# Fitting a helical minibinder to a pentapeptide repeat protein

A tryptophan, the only one in the target, sat in a loop at the binding site of this bacterial pentapeptide repeat-containing protein. The rest of the site was also mostly loops, with many aspartates among a few aromatic and polar residues.

Target sequence: MDIVLQRYLAGERNFVDEEFDDMTNDLQGANLAGSDFSRTFIYANFRGANLQGVKFVHANVKTCDFTDANLRDADFSGAALDGADFVNADLTGAVFTGATVQGQCYSQGEVPGHWPGGDASS

The starting design was an 80-residue minibinder: DLEVRPEFIKLRGEAYAAIKLVENMPETLADLLYILNKYIRHYKEFAAATDPELKAELKKAVKSAGDQLRRYIRFIKANQ

Backbone model:
Amino acid sequence: MDIVLQRYLAGERNFVDEEFDDMTNDLQGANLAGSDFSRTFIYANFRGANLQGVKFVHANVKTCDFTDANLRDADFSGAALDGADFVNADLTGAVFTGATVQGQCYSQGEVPGHWPGGDASS
Amino acid sequence: DLEVRPEFIKLRGEAYAAIKLVENMPETLADLLYILNKYIRHYKEFAAATDPELKAELKKAVKSAGDQLRRYIRFIKANQ
């Protein structure tokens, strides 16, 4: 069992300032709702995970896989998103203000689209 | 594992090609090199390991780092 999930099941919600970038973080389908990953450096497979209300404020989530994830009301303010994948993710109520892709900031109300040209900004 | 080495050679080559696409983008290049070096390190550890349990865990690390590298290369190509 992934160490993040073990800690969550033990009742932890605060992962602020931790690093999870040099290991296998297979969190596919995991329930991590309400967790705080602010200012983390994390690479994880979050496919289909429940991440409702999670915080990634100023987190480095580059290359994370959020495909099919529940990200309702998630907070990505100031996060680095390069290579993160949000295909079919539920982004209702999610905030990306100040999040970046290759140094380009998201404005209030913007959400990531898929990277192939013609992204969600059309 | 017979499939791990061929994939490593192929993916490393793809990463070197991606370096050419971003050589004038210092932050993107630094990210690509970080991810590539992690992938290479995990592969070398896997290739050197002889203990079957350790080798199986290292194979997972190689796959995970390889998936990350493929994702970042795809991201680079999509943003050209």

All structures here were computed models, and all outcomes were predictions drawn from them rather than measurements.

The binder's second helix faced target D21, D22, F41 and K62, while its third ran past target Y43 and T63 toward D85 and the tryptophan, W115. Each round edited the incumbent, the best design so far, and was compared with it.

## Round 1: position 68

The first edit was Q to H at position 68. The glutamine had packed against target Y43 and T63, hydrogen bonding to T63 and, through its backbone, to Y43. The variant ranked far worse and could not be placed reliably on the target. A rigid imidazole probably could not reproduce the reach of the flexible amide.

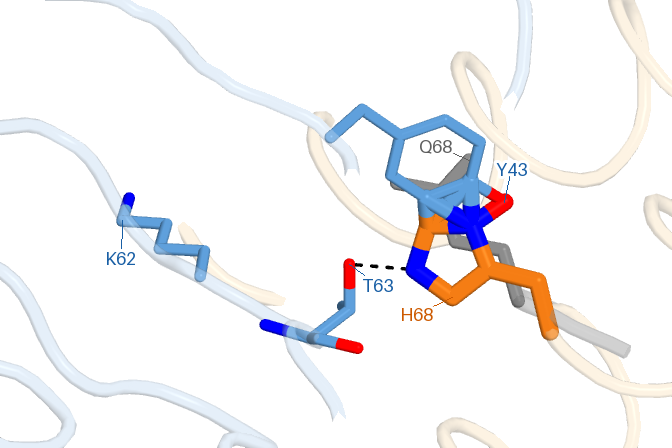
Q to H at position 68 beside target Y43, K62 and T63, with the old side chain gray, the new one orange and target residues blue. Here and below, any dashes link polar atoms that lie close in one sampled model; the text goes by what most predictions agree on, which may be fewer bonds.

## Round 2: position 65

The edit A to G at position 65 removed a third-helix methyl group that had no steady target contact. The ranking hardly moved, and the alanine stayed. Glycine made no steady contact either, although binder H42 gained a hydrogen bond to the target D22 backbone and binder S64 gained bonds to target T24 and Y43.

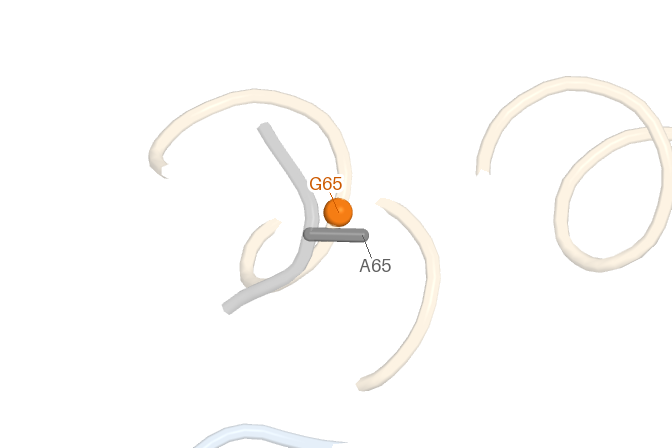
A to G at position 65, with no target residue near enough to draw.

## Round 3: position 67

Next came D to E at position 67, where the aspartate had only grazed target Y43. This design ranked level with the incumbent and was not kept. The longer glutamate still just brushed the ring, suggesting a peripheral position.

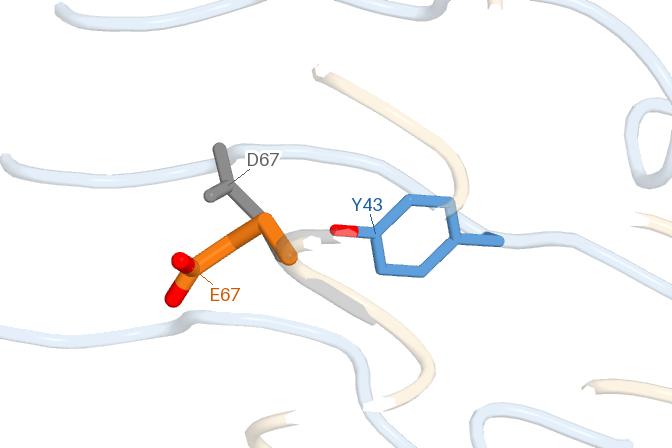
D to E at position 67, near target Y43.

## Round 4: position 25

In a binder loop, M to I at position 25 replaced a methionine in faint contact with target Q102. The ranking was essentially unchanged, so methionine remained. Isoleucine had no steady contact, and the lost touch had apparently mattered little.

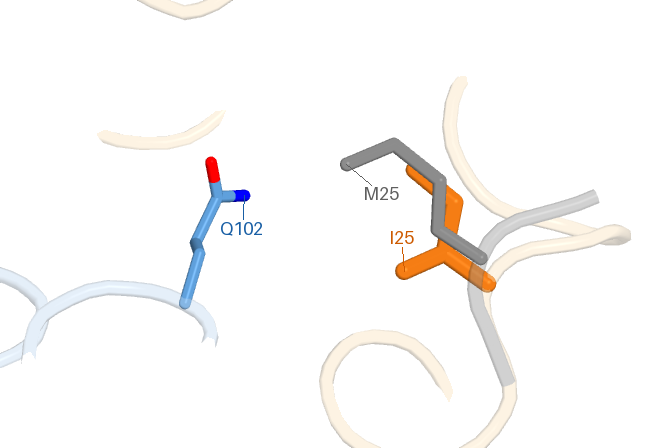
M to I at position 25, near target Q102.

## Round 5: position 31

The edit D to N at position 31 neutralized a second-helix aspartate that packed and formed a salt bridge with target K62, but also lay near the like charge of target D82. It ranked worse. Asparagine barely reached K62, and binder T28 lost its hydrogen bond to target Q102, against which binder N79 now packed. The salt bridge seemed to be worth more than relief from repulsion.

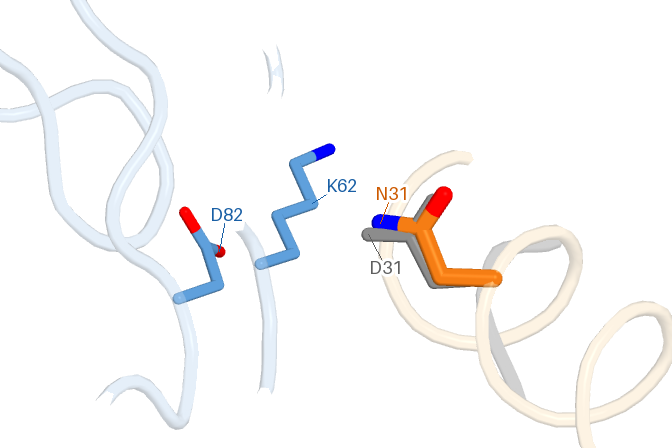
D to N at position 31, with target K62 and D82.

## Round 6: positions 31, 71 and 74

This round combined D to L at position 31, R to N at position 71 and R to L at position 74. Binder D31 had paired with target K62, and both arginines with target D85. R71 had also bridged to target D65, packed on T63, D65 and G83, and bonded to the T63 backbone.

The design ranked far worse, with no dependable pose. Stripping charges that complemented the target was a plausible cause, though no single edit could be blamed.

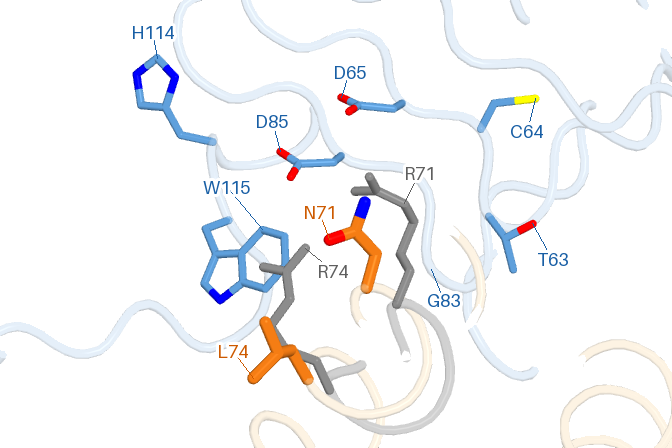
R to N at position 71 and R to L at position 74, with target T63, D65, G83, D85 and W115.

## Round 7: positions 34, 61 and 67

The edits were Y to R at position 34, A to K at position 61 and D to T at position 67. The tyrosine had bonded to target D21 and packed on F41, while the other two had skimmed target T24 and Y43, respectively.

The result ranked about the same, and the incumbent stood. Arginine kept the F41 packing without the D21 bond, positions 61 and 67 stayed marginal, and binder R71 stopped packing on target T63. The edits were either individually mild or offset one another.

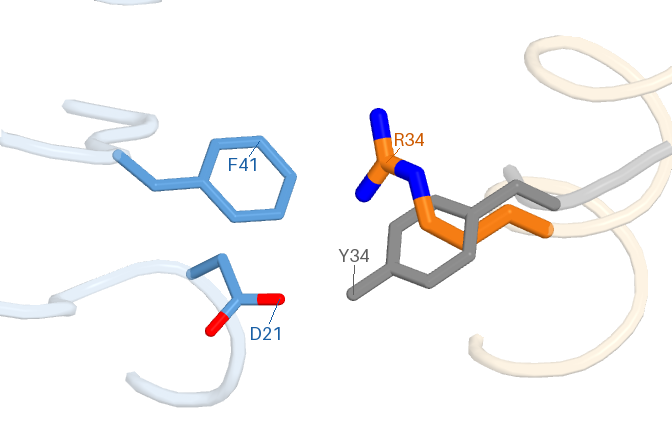
Y to R at position 34, with target D21 and F41.

## Round 8: position 35

With I to T at position 35, a second-helix residue that lightly touched target T63 became smaller and more polar. The variant ranked worse. Threonine made no steady contact, which suggested that nonpolar bulk was useful here.

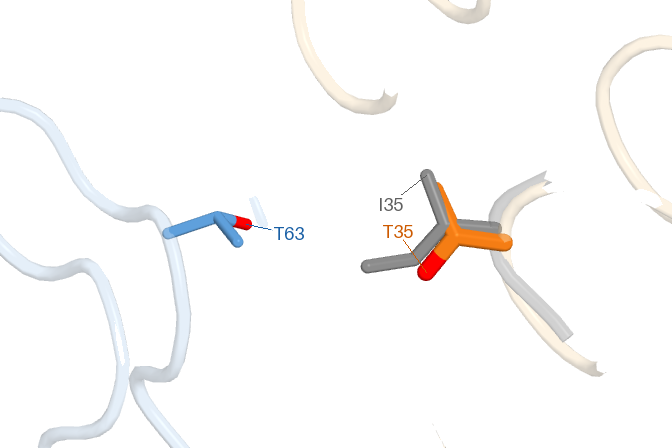
I to T at position 35, near target T63.

## Round 9: position 42

The edit H to N at position 42 replaced a histidine hydrogen bonded to target D22. A worse ranking followed. Asparagine merely grazed target M23; although it can donate hydrogen bonds, it was probably too short to make this one.

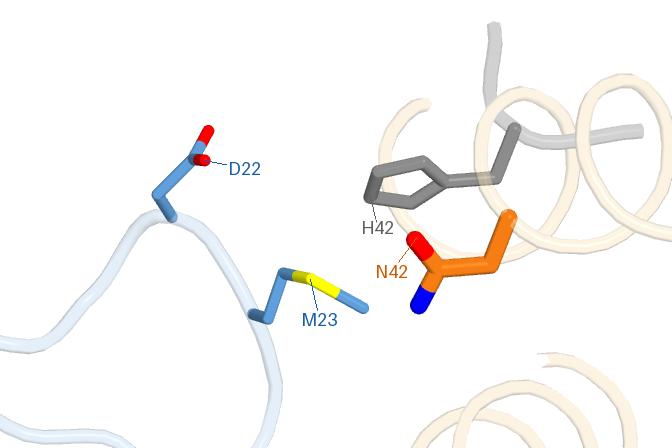
H to N at position 42, with target D22 and M23.

## Round 10: position 38

The edit K to R at position 38 preserved the charge of a lysine that bonded to the target D21 backbone and packed on D22. It ranked worse. Arginine made only glancing contact with target D21, M23 and Y43. Its broad guanidinium group apparently did not fit where the compact amine had.

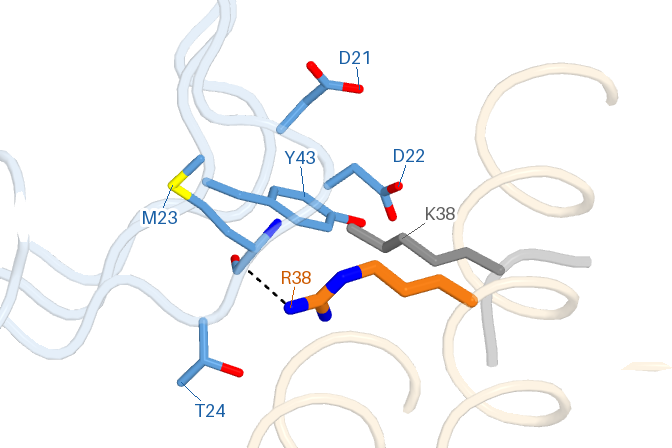
K to R at position 38, with target D21, D22, M23, T24 and Y43.

## Round 11: positions 35, 61 and 71

This round joined I to Y at position 35, A to K at position 61 and R to K at position 71. The isoleucine and alanine had barely met target T63 and T24, respectively. The arginine had bridged to target D65 and D85 while lying against T63 and G83.

The design ranked better and became the incumbent. Binder Y35 packed on target T63, and binder K61 formed a salt bridge with target D22. Binder K71 gave up target D65 and G83 but kept D85, packed on T63 and bonded to the T63 and C64 backbones. Binder S64 traded packing on target T24 for a bond to its backbone.

Fuller packing and the new charge pair may both have helped, but credit could not be divided. The same K61 had made no salt bridge in round 7, so its role seemed to depend on context.

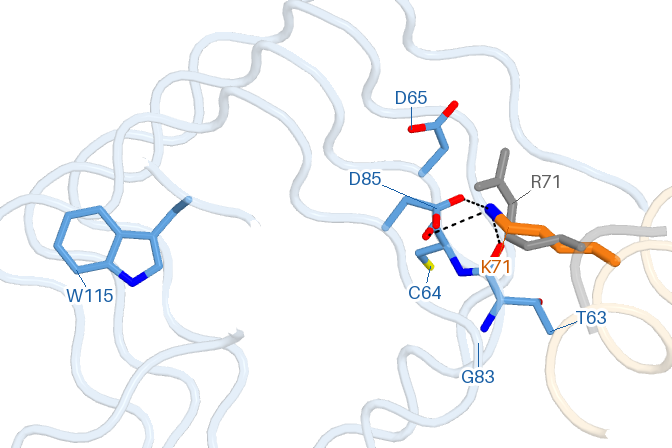
R to K at position 71, with target T63, C64, D65, G83, D85 and W115.

## Round 12: position 65

The edit A to G at position 65 was tried on the new incumbent, where the alanine still lacked steady target contact. This time it ranked better and was carried forward. Glycine had no steady contact either, so direct interactions did not explain the gain. Removing the methyl may have let the edited helices settle differently, a benefit not seen in round 2.

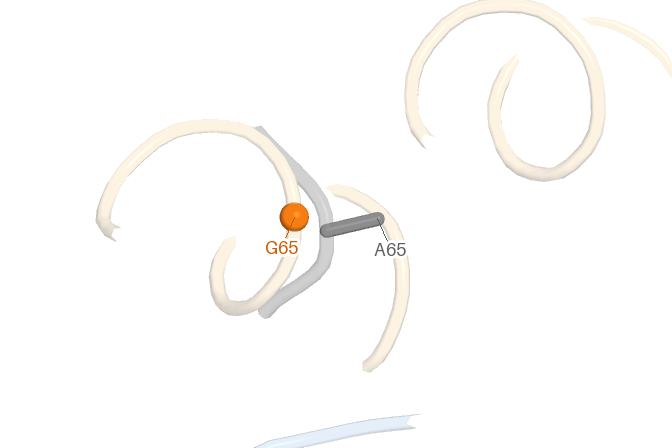
A to G at position 65, with no target residue in drawing range.

## Round 13: position 64

The edit S to T at position 64 added a methyl to a serine that packed on target M23, bonded to the T24 backbone and used its own backbone to bond to Y43. The variant ranked far worse. Threonine only packed on Y43, and binder K38, H42 and K61 each lost an interaction with target D22. The branched side chain probably crowded a tight spot and displaced its neighbors.

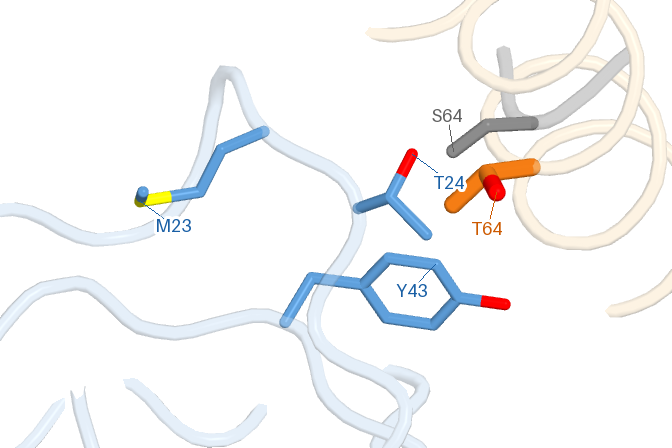
S to T at position 64, with target M23, T24 and Y43.

## Round 14: positions 35, 42 and 68

Here Y to F at position 35 accompanied H to N at position 42 and Q to R at position 68. The tyrosine had packed on target T63, the histidine had bonded to the side chain and backbone of target D22, and the glutamine had held target Y43 and T63.

Together they ranked far worse. Phenylalanine kept the packing, and arginine kept glutamine's contacts while adding a bond to the target K62 backbone. Asparagine, however, had no steady contact, binder R41 lost its salt bridge to D22, and binder S64 let go of target M23 and Y43. Weakening around D22 was a likely contributor.

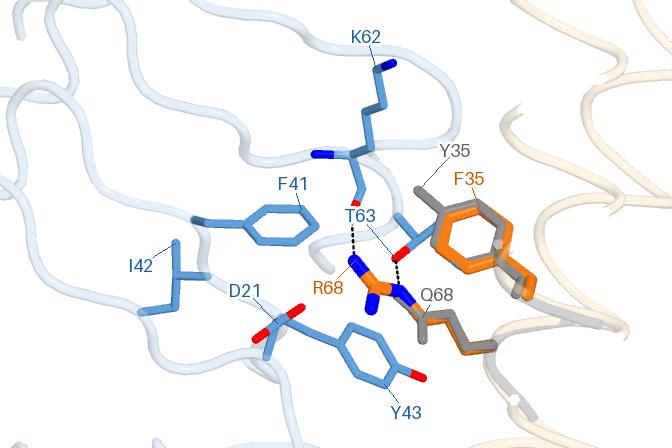
Q to R at position 68 and Y to F at position 35, with target D21, F41, Y43, K62 and T63.

## Round 15: positions 35, 38 and 68

The edits Y to F at position 35 and Q to R at position 68, both at residues facing target T63, now came with K to I at position 38, whose lysine had engaged target D21 and D22.

This combination ranked far worse. F35 still packed on T63, and R68 reached the D21 backbone but made no hydrogen bond to T63. Isoleucine had no steady contact, binder H42 lost a bond to D22, and binder Y34 left target F41. Losing the amine beside the aspartates plausibly hurt, though the other edits might have too.

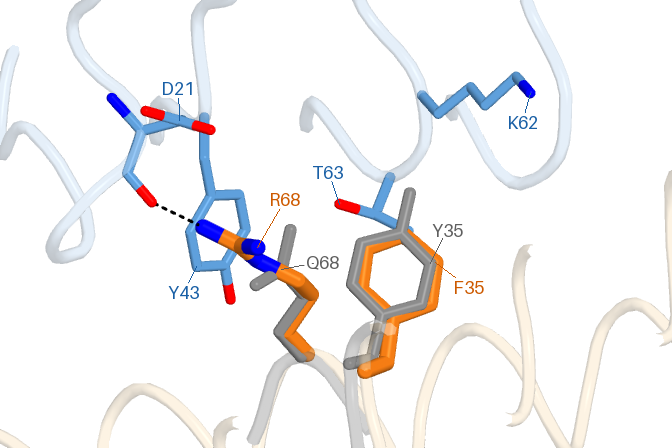
Q to R at position 68 and Y to F at position 35, with target D21, Y43, K62 and T63.

## Round 16: positions 31, 71 and 78

The edits were D to W at position 31, K to Y at position 71 and A to K at position 78. These residues had respectively paired with target K62, bonded to the target T63 and C64 backbones, and packed on target P116. The variant ranked far worse, and its placement was uncertain. Lost charge pairing or added bulk could have been responsible.

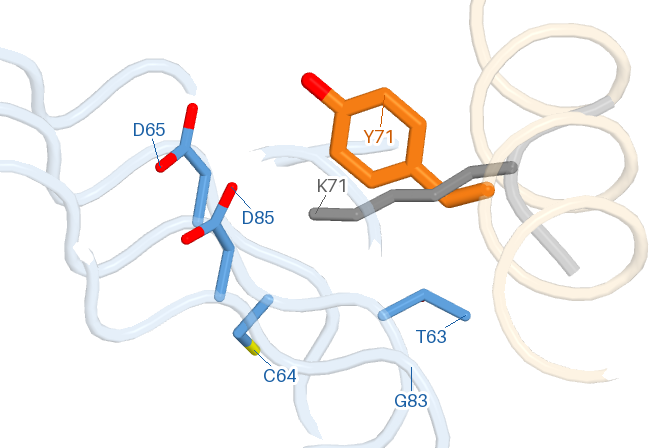
K to Y at position 71, with target T63, C64, D65, G83 and D85.

## Round 17: positions 35, 72 and 75

This round made Y to L at position 35, Y to K at position 72 and F to I at position 75. Both tyrosines had rested on target T63, and the phenylalanine had nestled among target D82, G83, V101, Q102 and W115. The design ranked far worse and yielded no trustworthy complex. The rings probably supplied packing that their replacements could not, though their separate shares were unknown.

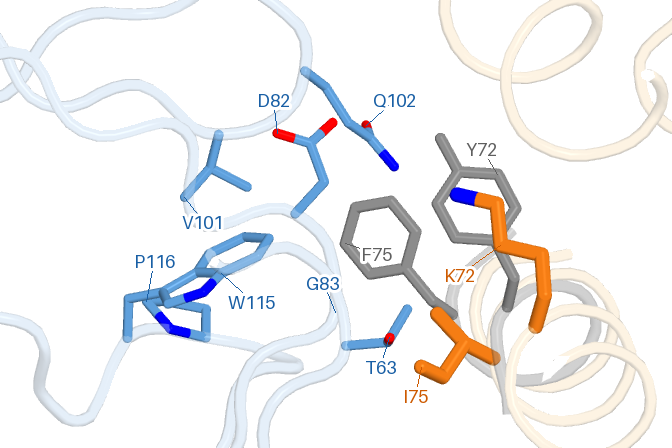
F to I at position 75 and Y to K at position 72, with target T63, D82, V101, Q102 and W115.

## Round 18: position 42

The edit H to N at position 42 returned alone, with the histidine now bonded to both the side chain and backbone of target D22. It ranked far worse. Asparagine scarcely touched D22, binder K61 and S64 stopped packing on target M23, and S64 lost its bond to target Y43. The penalty exceeded that of round 9, perhaps because more contacts now depended on the histidine.

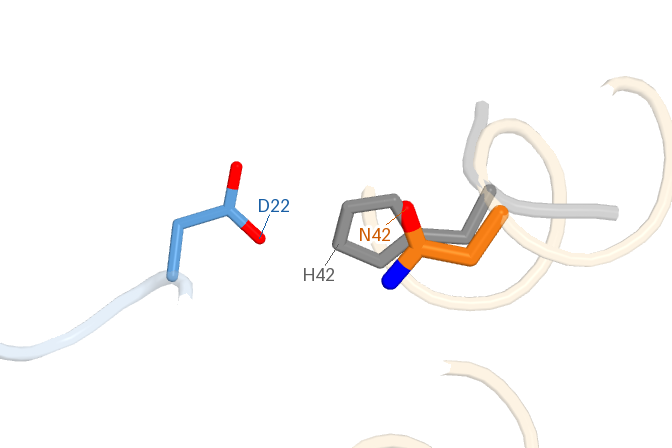
H to N at position 42, beside target D22.

## Round 19: positions 27, 35 and 38

The edits were E to F at position 27, Y to F at position 35 and K to L at position 38. The glutamate had brushed target G103, the tyrosine had packed on target T63, and the lysine had engaged target D21 and D22.

The variant ranked far worse. F27 remained marginal, and F35 packed on target Y43 as well as T63. Leucine made no steady contact, and binder R41 and H42 each lost an interaction with D22. As in round 15, a hydrophobic residue at position 38 coincided with loosening at this acidic loop.

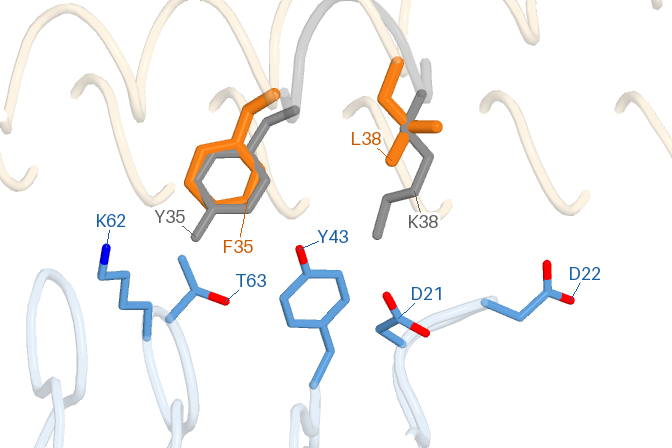
Y to F at position 35 and K to L at position 38, with target D21, D22, Y43, K62 and T63.

## What the target wanted

The best design came from round 12 and ranked far better than the start, with a confidently predicted interface. It carried I to Y at position 35, A to K at position 61, A to G at position 65 and R to K at position 71.

Final sequence: DLEVRPEFIKLRGEAYAAIKLVENMPETLADLLYYLNKYIRHYKEFAAATDPELKAELKKKVKSGGDQLRKYIRFIKANQ

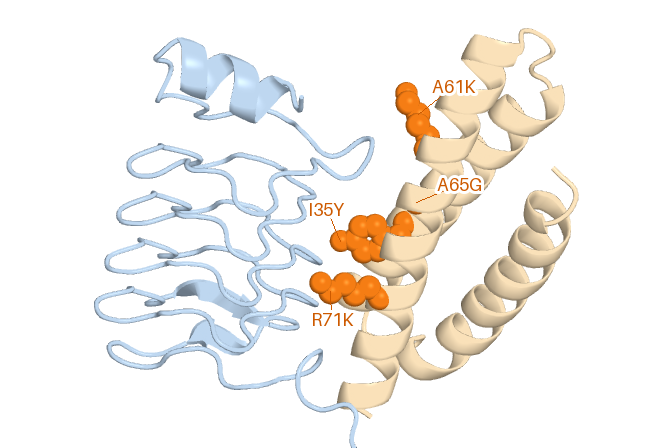
The whole final complex, with the target pale blue, the binder pale orange and side chains that differ from the start as orange spheres.

At target D21 and D22, the predictions favored hydrogen bond donors and positive charges, supplied by binder Y34, K38, R41, H42 and K61. Shape mattered too, since arginine did not substitute for K38, nor asparagine for H42. Nearby, they favored a small serine at position 64 and, in the improved background, glycine at position 65.

Around target Y43 and T63, the best model used binder Q68 and K71 for hydrogen bonding and Y35 and Y72 for packing. Target K62 favored an acid at binder position 31. Binder F75 filled the patch beside target W115, though it was never edited alone. Binder positions 25 and 67 tolerated the edits tried.

The predictions argued against branching at position 64, histidine at 68, a small polar residue at 35 and neutralizing D31. Less certainly, because the evidence came from combined edits, they disfavored hydrophobic residues at 38, uncharged residues at 71 and removing the aromatic rings at 35, 72 and 75.